Student: A helix carries a phenylalanine in the target's binding site, among small and charged neighbours. The target is a DUF2288 domain-containing protein from Pseudomonadota, and the binder is a nanobody.

Target sequence: MSSGLNNTEDKKSEVSHHKLNLETSKTPWRELLPFFAKGTVIYVSSNLDLIDVAHQLSIDNEEKIKEWMKKKYVEKVSDELAKAWHKNNMIVWAVVIKPWILVQPTNNRP

Starting nanobody: QVQLQESGGGLVQAGGSLRLSCAASGNISSLDFIGWYRQAPGKEREFVAAISDDGYAFYADSVKGRFTISRDNAKNTVYLQMNSLKPEDTAVYYCASGSLSYWGQGTQVTVSS

Here is the predicted structure of the unmutated complex.
Amino acid sequence: MSSGLNNTEDKKSEVSHHKLNLETSKTPWRELLPFFAKGTVIYVSSNLDLIDVAHQLSIDNEEKIKEWMKKKYVEKVSDELAKAWHKNNMIVWAVVIKPWILVQPTNNRP
Amino acid sequence: QVQLQESGGGLVQAGGSLRLSCAASGNISSLDFIGWYRQAPGKEREFVAAISDDGYAFYADSVKGRFTISRDNAKNTVYLQMNSLKPEDTAVYYCASGSLSYWGQGTQVTVSS
């Protein structure tokens, strides 16, 4: 990725993306239920890269976030989805961008 | 659409008990979690407790040990048993779906010293 470029923006973007990838974890959905109940959990569609979404949120790119919300690729977790995840003891990818927790289904189904 | 209706609020002396009910109706097959929230005058609404349709429950730290949430799936009703009530528990209590998409109208609980 960074191959000796002097472009600070490229290096900053790569490091931020890499740091977010290291901070992303597989988390049992049941551990996130208190945050879900407080309304701070955000669903990210499998159509998007969770780390890219977290990055755009972290730099406050409102236009990109609004675009994804309009397409329902980024939205609060619905009652239907929370039910399915609870019943299946789902493990989700989670990354924290305060005050939010972004979650995405894992490819490993229960 | 889902409809939620609270009942059981009232005036109670400190140290007393009260049981709130939340009756759910409408297209409730997609719901799992139903929770209780409360809002005191001049304060933000806060989470109290929630329970899934299979009986998994969790609580805010401020009410653990005093409040118990339960449900009767045959009646589609969630209960909040509130024991050892304190004046600080005075609030309008709301039930809501876990996603916070559906809310009841609220029921007043007033705890006097």

Tutor: Every structure and binding effect here comes from computation, with nothing measured. Numbering runs sequentially along each chain, without an antibody scheme. Each trial mutates the parent, meaning the best binder so far.

Student: The binder's Y56, in CDR2, rests against the target's L33 and H86. True or false: Y56L would boost affinity.

Tutor: False; predicted affinity stays level, and the parent stays. Leucine only grazes those residues. The target's H86 trades a hydrogen bond with binder D54 for one with binder D32, so rearrangement may cushion the change.

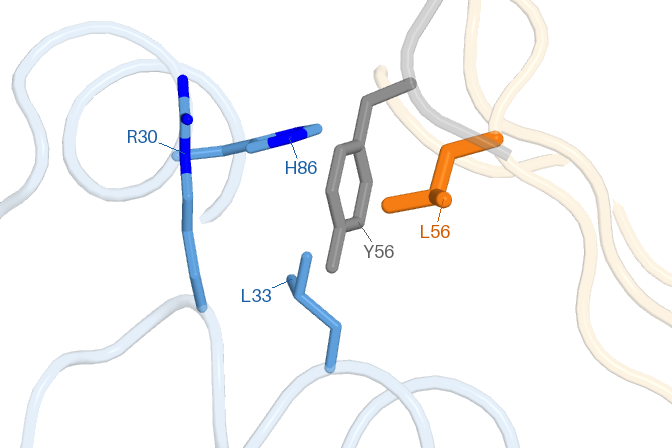
Y56L, with the old side chain gray, the new one orange, and target residues R30, L33 and H86 blue. In every panel, a dashed line is a polar contact in that particular model; some don't hold up in repeat predictions, and the text doesn't count them.

Student: Binder F33 touches target L33 and H86, binder G98 hydrogen-bonds through its backbone to target D79, and binder S101 bonds to target K76. How do F33I, G98Y and S101E together change affinity?

Tutor: They probably lower it greatly. The binder cannot be placed reliably on the target, so there are no contacts to explain the loss.

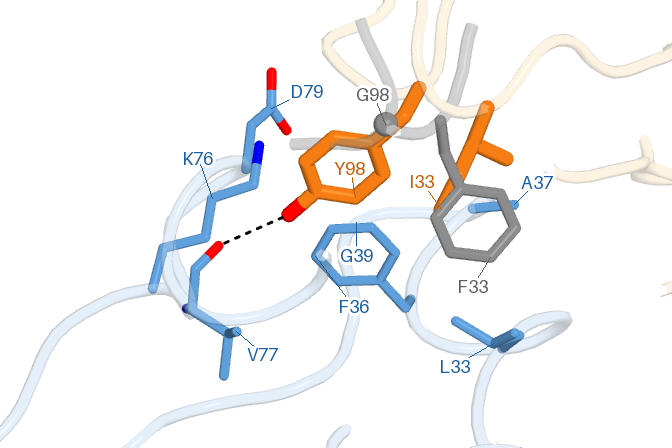
G98Y and F33I, with target L33, F36, A37 and D79.

Student: Binder F58 lies against target L33, P34 and A37, while binder L100 brushes target A37 to G39 and K76. What is expected from F58L and L100Q, combined with G98Y?

Tutor: Binding is likely much impaired relative to the parent. The new tyrosine and glutamine both hydrogen-bond to the target's backbone, but binder L58 keeps only target L33, and position 98 loses its bond to target D79. The added contacts apparently cannot cover the losses.

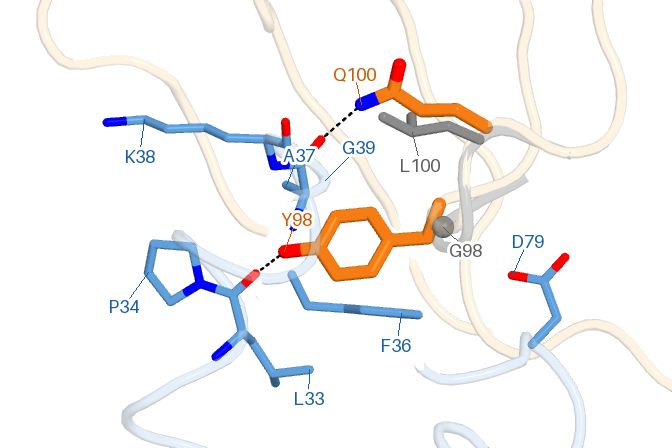
G98Y and L100Q, with target L33, F36, A37 and K38.

Student: Binder S99 hydrogen-bonds to target D79 and touches F36 and S78 there; binder S52 skims target H86. What is the impact of S99D and S52V, along with F33L and S101E?

Tutor: Predicted binding strength decreases sharply. Binder D99 puts a negative charge beside target D79, which also loses its bond to binder S97, and binder E101 finds no lasting partner. Repulsion is a plausible contributor, though the mutations are not separated.

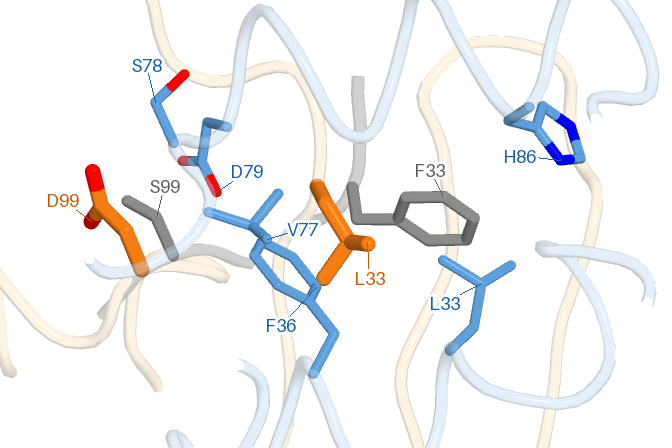
S99D and F33L, with target L33, F36, D79 and H86.

Student: What do F33H, Y56Q and S101Y do to affinity? They replace two rings touching target L33 and H86, and the serine bonded to target K76.

Tutor: They lower it greatly in the prediction, and no dependable bound arrangement emerges. More polar side chains may cover the target's leucine poorly, but that is conjecture.

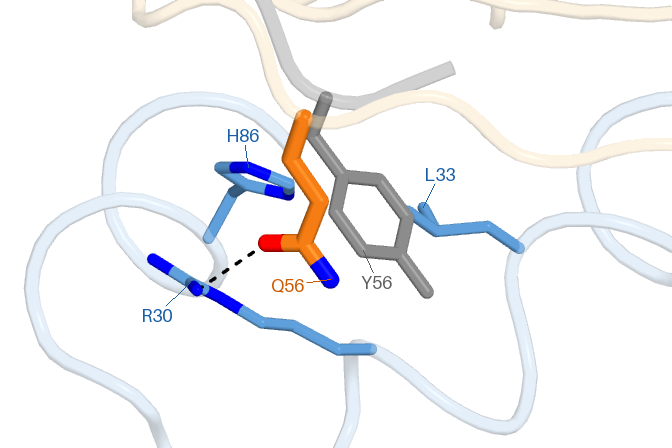
Y56Q, with target R30, L33 and H86.

Student: In CDR1, the backbone of binder S29 hydrogen-bonds to target K83. Would S29T be an upgrade?

Tutor: No, it is predicted to be a wash. Threonine keeps the bond, as suits a contact made through the backbone. Binder S30 gains a hydrogen bond to target E80, without evident benefit.

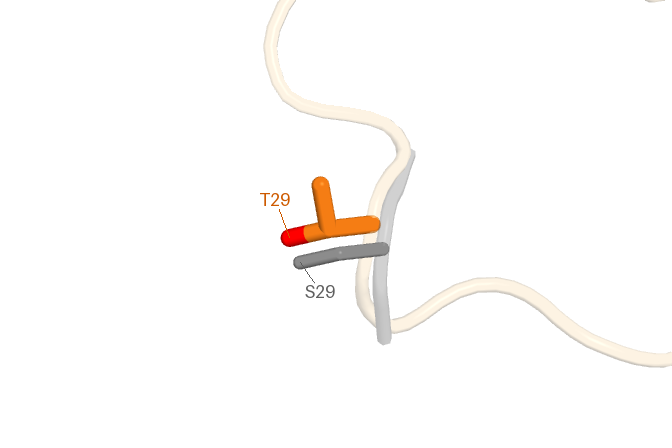
S29T, with no target residue near enough to be drawn.

Student: Binder S30 sits against target E80. True or false: S30R would boost affinity.

Tutor: False; computed affinity stays level. The arginine adds a salt bridge to E80, but the cost of shedding water and ordering a long side chain may cancel the attraction.

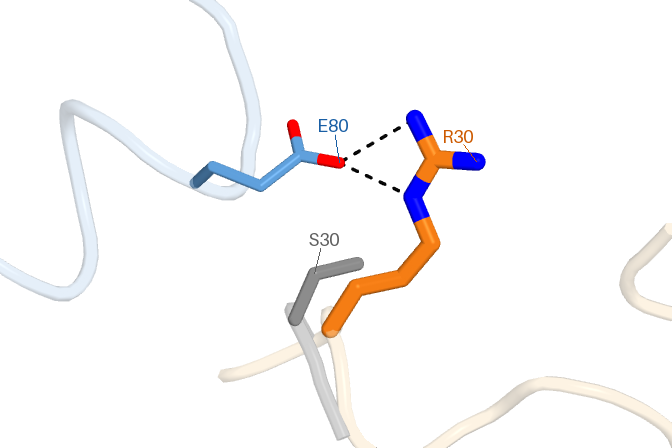
S30R, with target E80.

Student: Binder D32 touches target K83. How does affinity change with D32Y, plus Y56D and S101A at the positions facing target L33, H86 and K76?

Tutor: It probably falls. Binder Y32 reaches target L33, A82, K83 and H86, but binder D56 has no stable contact, and alanine cannot keep the bond to target K76. Those losses could mask a useful tyrosine.

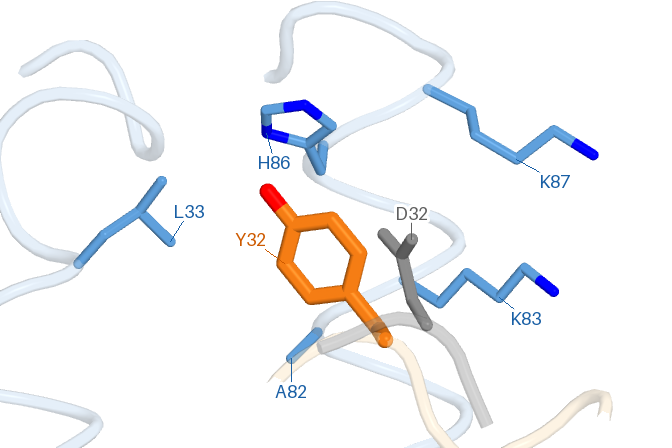
D32Y, with target L33, A82, K83, H86 and K87.

Student: What should I expect from D32N, Y56V and S99R? The old residues meet target K83, the L33 and H86 pair, and the surroundings of D79, respectively.

Tutor: Binding is likely far weaker than the parent's. With no trustworthy model of the complex, the loss cannot be assigned to any one mutation.

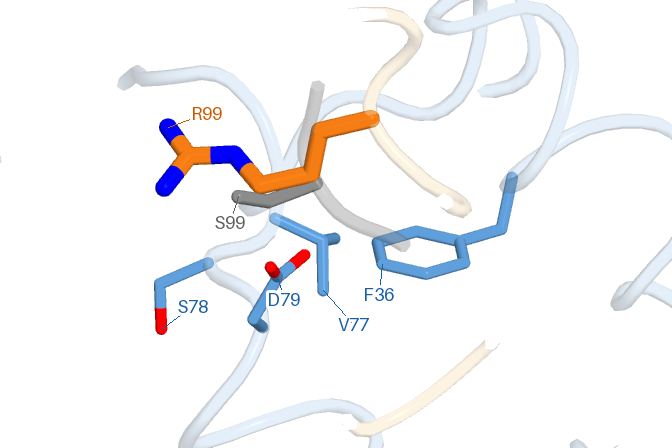
S99R, with target F36, V77, S78 and D79.

Student: Binder L31 touches target D79, and binder D54 hydrogen-bonds to target H86 and forms a salt bridge with target K87. What is the impact of L31P and D54F, together with F58I?

Tutor: Modelled binding strength drops steeply. Binder F54 still touches both partners but gives up the polar bonds, and binder I58 no longer reaches target A37. Either could matter, as could proline's constraint on the loop.

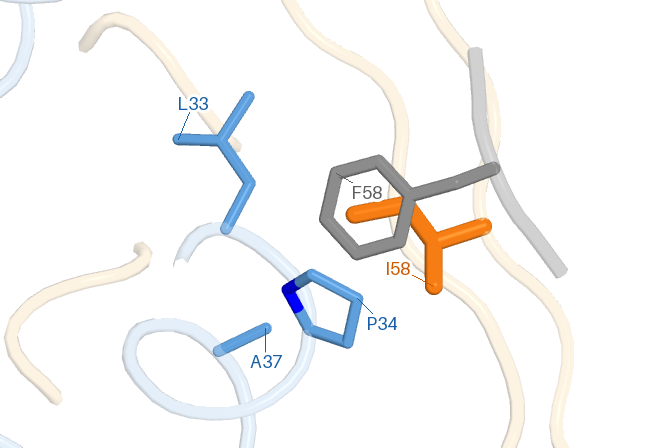
F58I, with target L33, P34 and A37.

Student: What does F58Y alone do, given that the old ring covers target L33, P34 and A37?

Tutor: It lowers predicted affinity. Tyrosine keeps that packing and adds a hydrogen bond to the backbone of target L33, so the contacts do not explain the result. Perhaps burying the hydroxyl costs more than its bond returns.

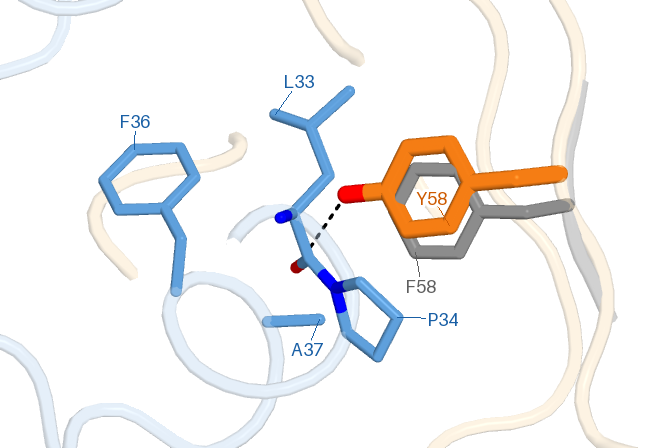
F58Y, with target L33, P34, F36 and A37.

Student: Suppose Y56V alone replaces the ring lying on target L33 and H86. Is that an upgrade?

Tutor: No, a predicted downgrade. Valine loses L33 and only skims H86. Since leucine is tolerated here, reach may matter more than an aromatic ring.

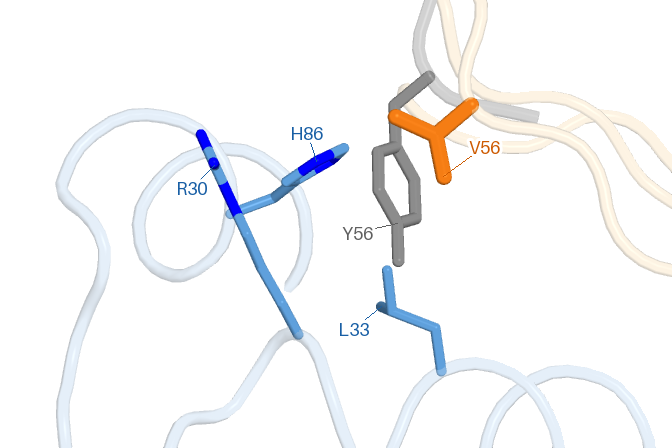
Y56V, with target R30, L33 and H86.

Student: True or false: S30T, D32E, Y56T and G98A would boost affinity. The old residues contact target E80, K83, the L33 and H86 pair, and D79, in that order.

Tutor: False; predicted affinity goes down. Binder E32 gains a salt bridge to target K87, but binder T56 misses target L33, and binder positions 97 and 98 lose their bonds to target D79. A short residue at 56 may again be part of the cost.

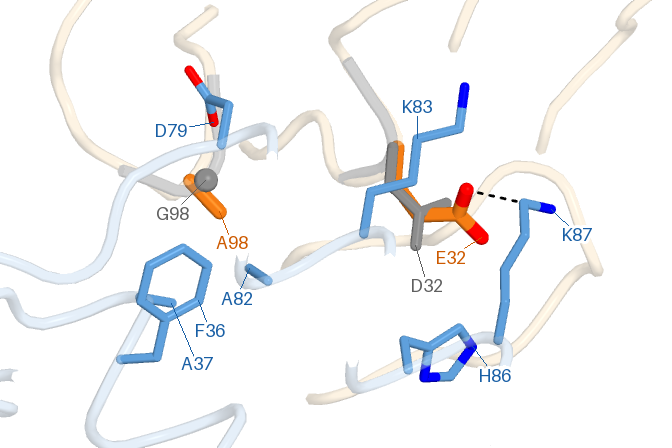
D32E and G98A, with target F36, A37, D79, K83 and K87.

Student: How does S99R alone change affinity? That CDR3 serine touches target F36 and S78 and bonds to target D79 through both side chain and backbone.

Tutor: It probably raises it, and this design becomes the parent. Arginine keeps the backbone bond to D79, hydrogen-bonds to the target's backbone at F36 and V77, and lies along F36, A37, G39 and K76. Its reach seems to outweigh the nearby positive charge of K76. The same mutation appears in a poor combination with D32N and Y56V, which shows how a group can hide a helpful member.

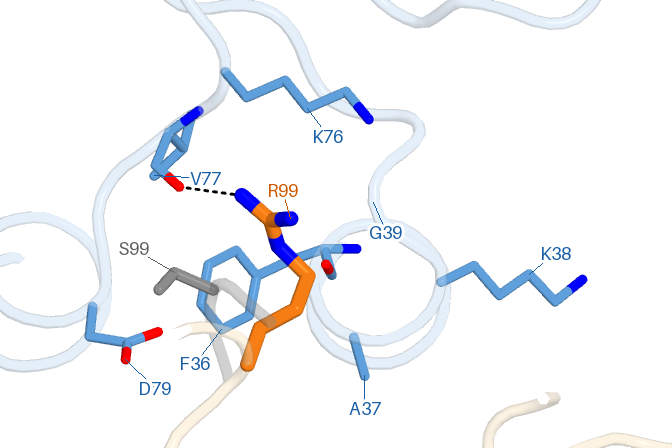
S99R, with target F36, A37, G39, K76, V77 and D79.

Student: In this parent, binder D32 touches target K83, binder S52 hydrogen-bonds to target H86, and binder L100 and S101 both bond to target D79. What is expected from D32Y, S52L, L100T and S101D?

Tutor: Binding is likely improved, and all four are carried forward. Binder Y32 spreads across target F36, D79, A82 and K83, and binder L52 leans on target H86, while binder T100 and D101 make no persistent contact. Binder F33 shifts onto target F36 and A37, and binder D53 regains a salt bridge to target K83. Broader packing may explain the gain, but no mutation is isolated.

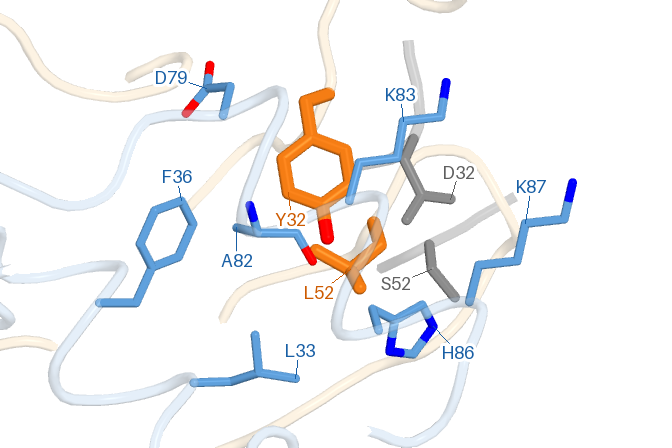
D32Y and S52L, with target F36, D79, A82, K83 and H86.

Student: After those changes, binder R99 has no stable hold on the target. What is the impact of R99Q?

Tutor: Predicted binding strength is essentially unaffected, so the parent keeps arginine. Glutamine touches target F36 and hydrogen-bonds to the backbone of target V77, apparently too little to matter here.

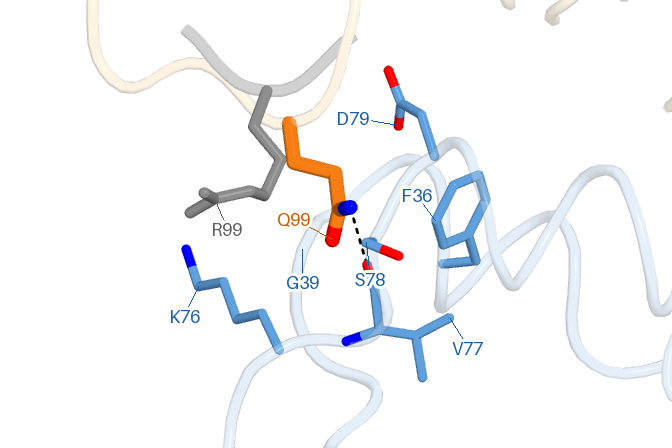
R99Q, with target F36, G39, K76, V77 and D79.

Student: Binder Y32, F33 and F58 between them cover target L33, P34, F36, A37, D79, A82 and K83. What do Y32E, F33I and F58A do to affinity?

Tutor: They are predicted to lower it severely, leaving the binder's placement uncertain. Removing three aromatic rings at once plausibly strips away too much nonpolar packing.

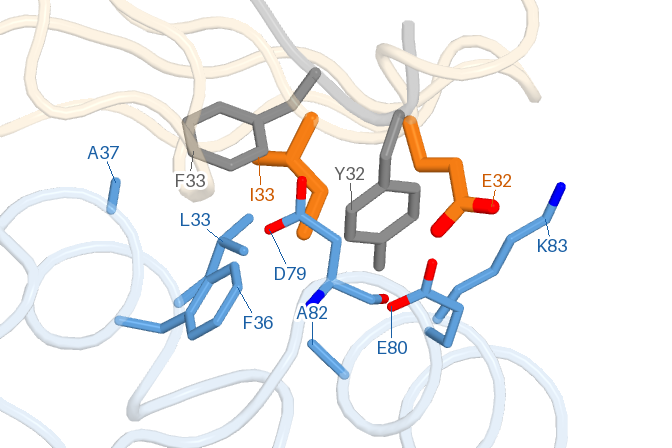
Y32E and F33I, with target F36, A37, D79, A82 and K83.

Student: Binder S30 and R99 lack lasting contacts in the parent, and binder F33 rests on target F36 and A37. Would S30G, F33V and R99Q be an upgrade?

Tutor: Yes, a predicted upgrade, and this becomes the parent. Binder V33 keeps both contacts, while binder G30 has no steady partner. Binder Q99 now lies against target F36, G39 and K76, bonding to D79 and the backbone of V77, and binder T100 bonds to the backbone of target K38. Since R99Q alone is neutral, the smaller CDR1 residues may help CDR3 settle, though their roles are not separated.

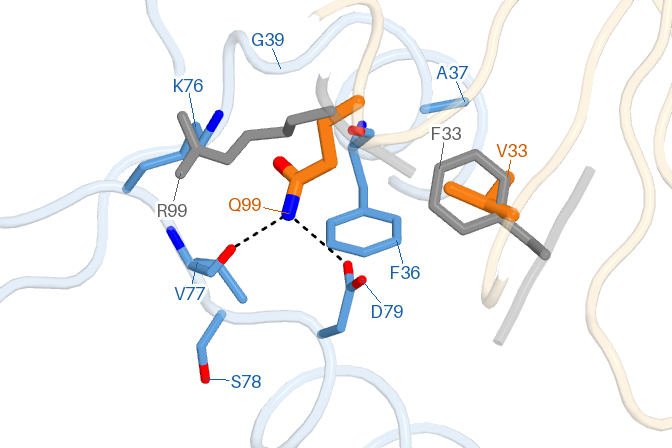
R99Q and F33V, with target F36, A37, G39, K76, V77 and D79.

Student: Which design is best overall?

Tutor: That last parent, which has a confidently modelled interface and is predicted to bind far better than the start. It carries S30G, D32Y, F33V, S52L, S99Q, L100T and S101D.

Its sequence: QVQLQESGGGLVQAGGSLRLSCAASGNISGLYVIGWYRQAPGKEREFVAAILDDGYAFYADSVKGRFTISRDNAKNTVYLQMNSLKPEDTAVYYCASGQTDYWGQGTQVTVSS

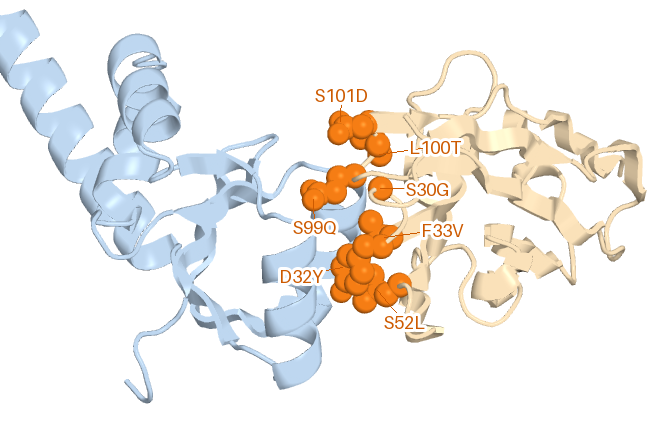
The whole final complex, with the target pale blue, the binder pale orange, and side chains that differ from the start as orange spheres.

Student: So what does this target want from a binder?

Tutor: The predictions favor nonpolar cover for the target's L33, P34, F36 and A37. On the binder, that means phenylalanine at 58 and a side chain with enough reach at 56, such as tyrosine or leucine. Tyrosine at 32, valine at 33 and leucine at 52 extend that cover, though their support comes only from combinations.

Around that patch, they favor well-placed polar groups. A long hydrogen-bond donor at binder position 99, arginine or glutamine depending on its neighbours, can reach the backbone of target V77. In the best design, binder Y37 and T100 also bond to the target's backbone, while binder D53, D54 and D101 pair with target K83, H86 and K76, respectively.

They disfavor a hydroxyl on the ring at binder position 58 and valine at 56, along with combinations that remove several aromatic contacts or put an acid at 99 beside target D79. An extra salt bridge or hydrogen bond does not by itself ensure better predicted binding.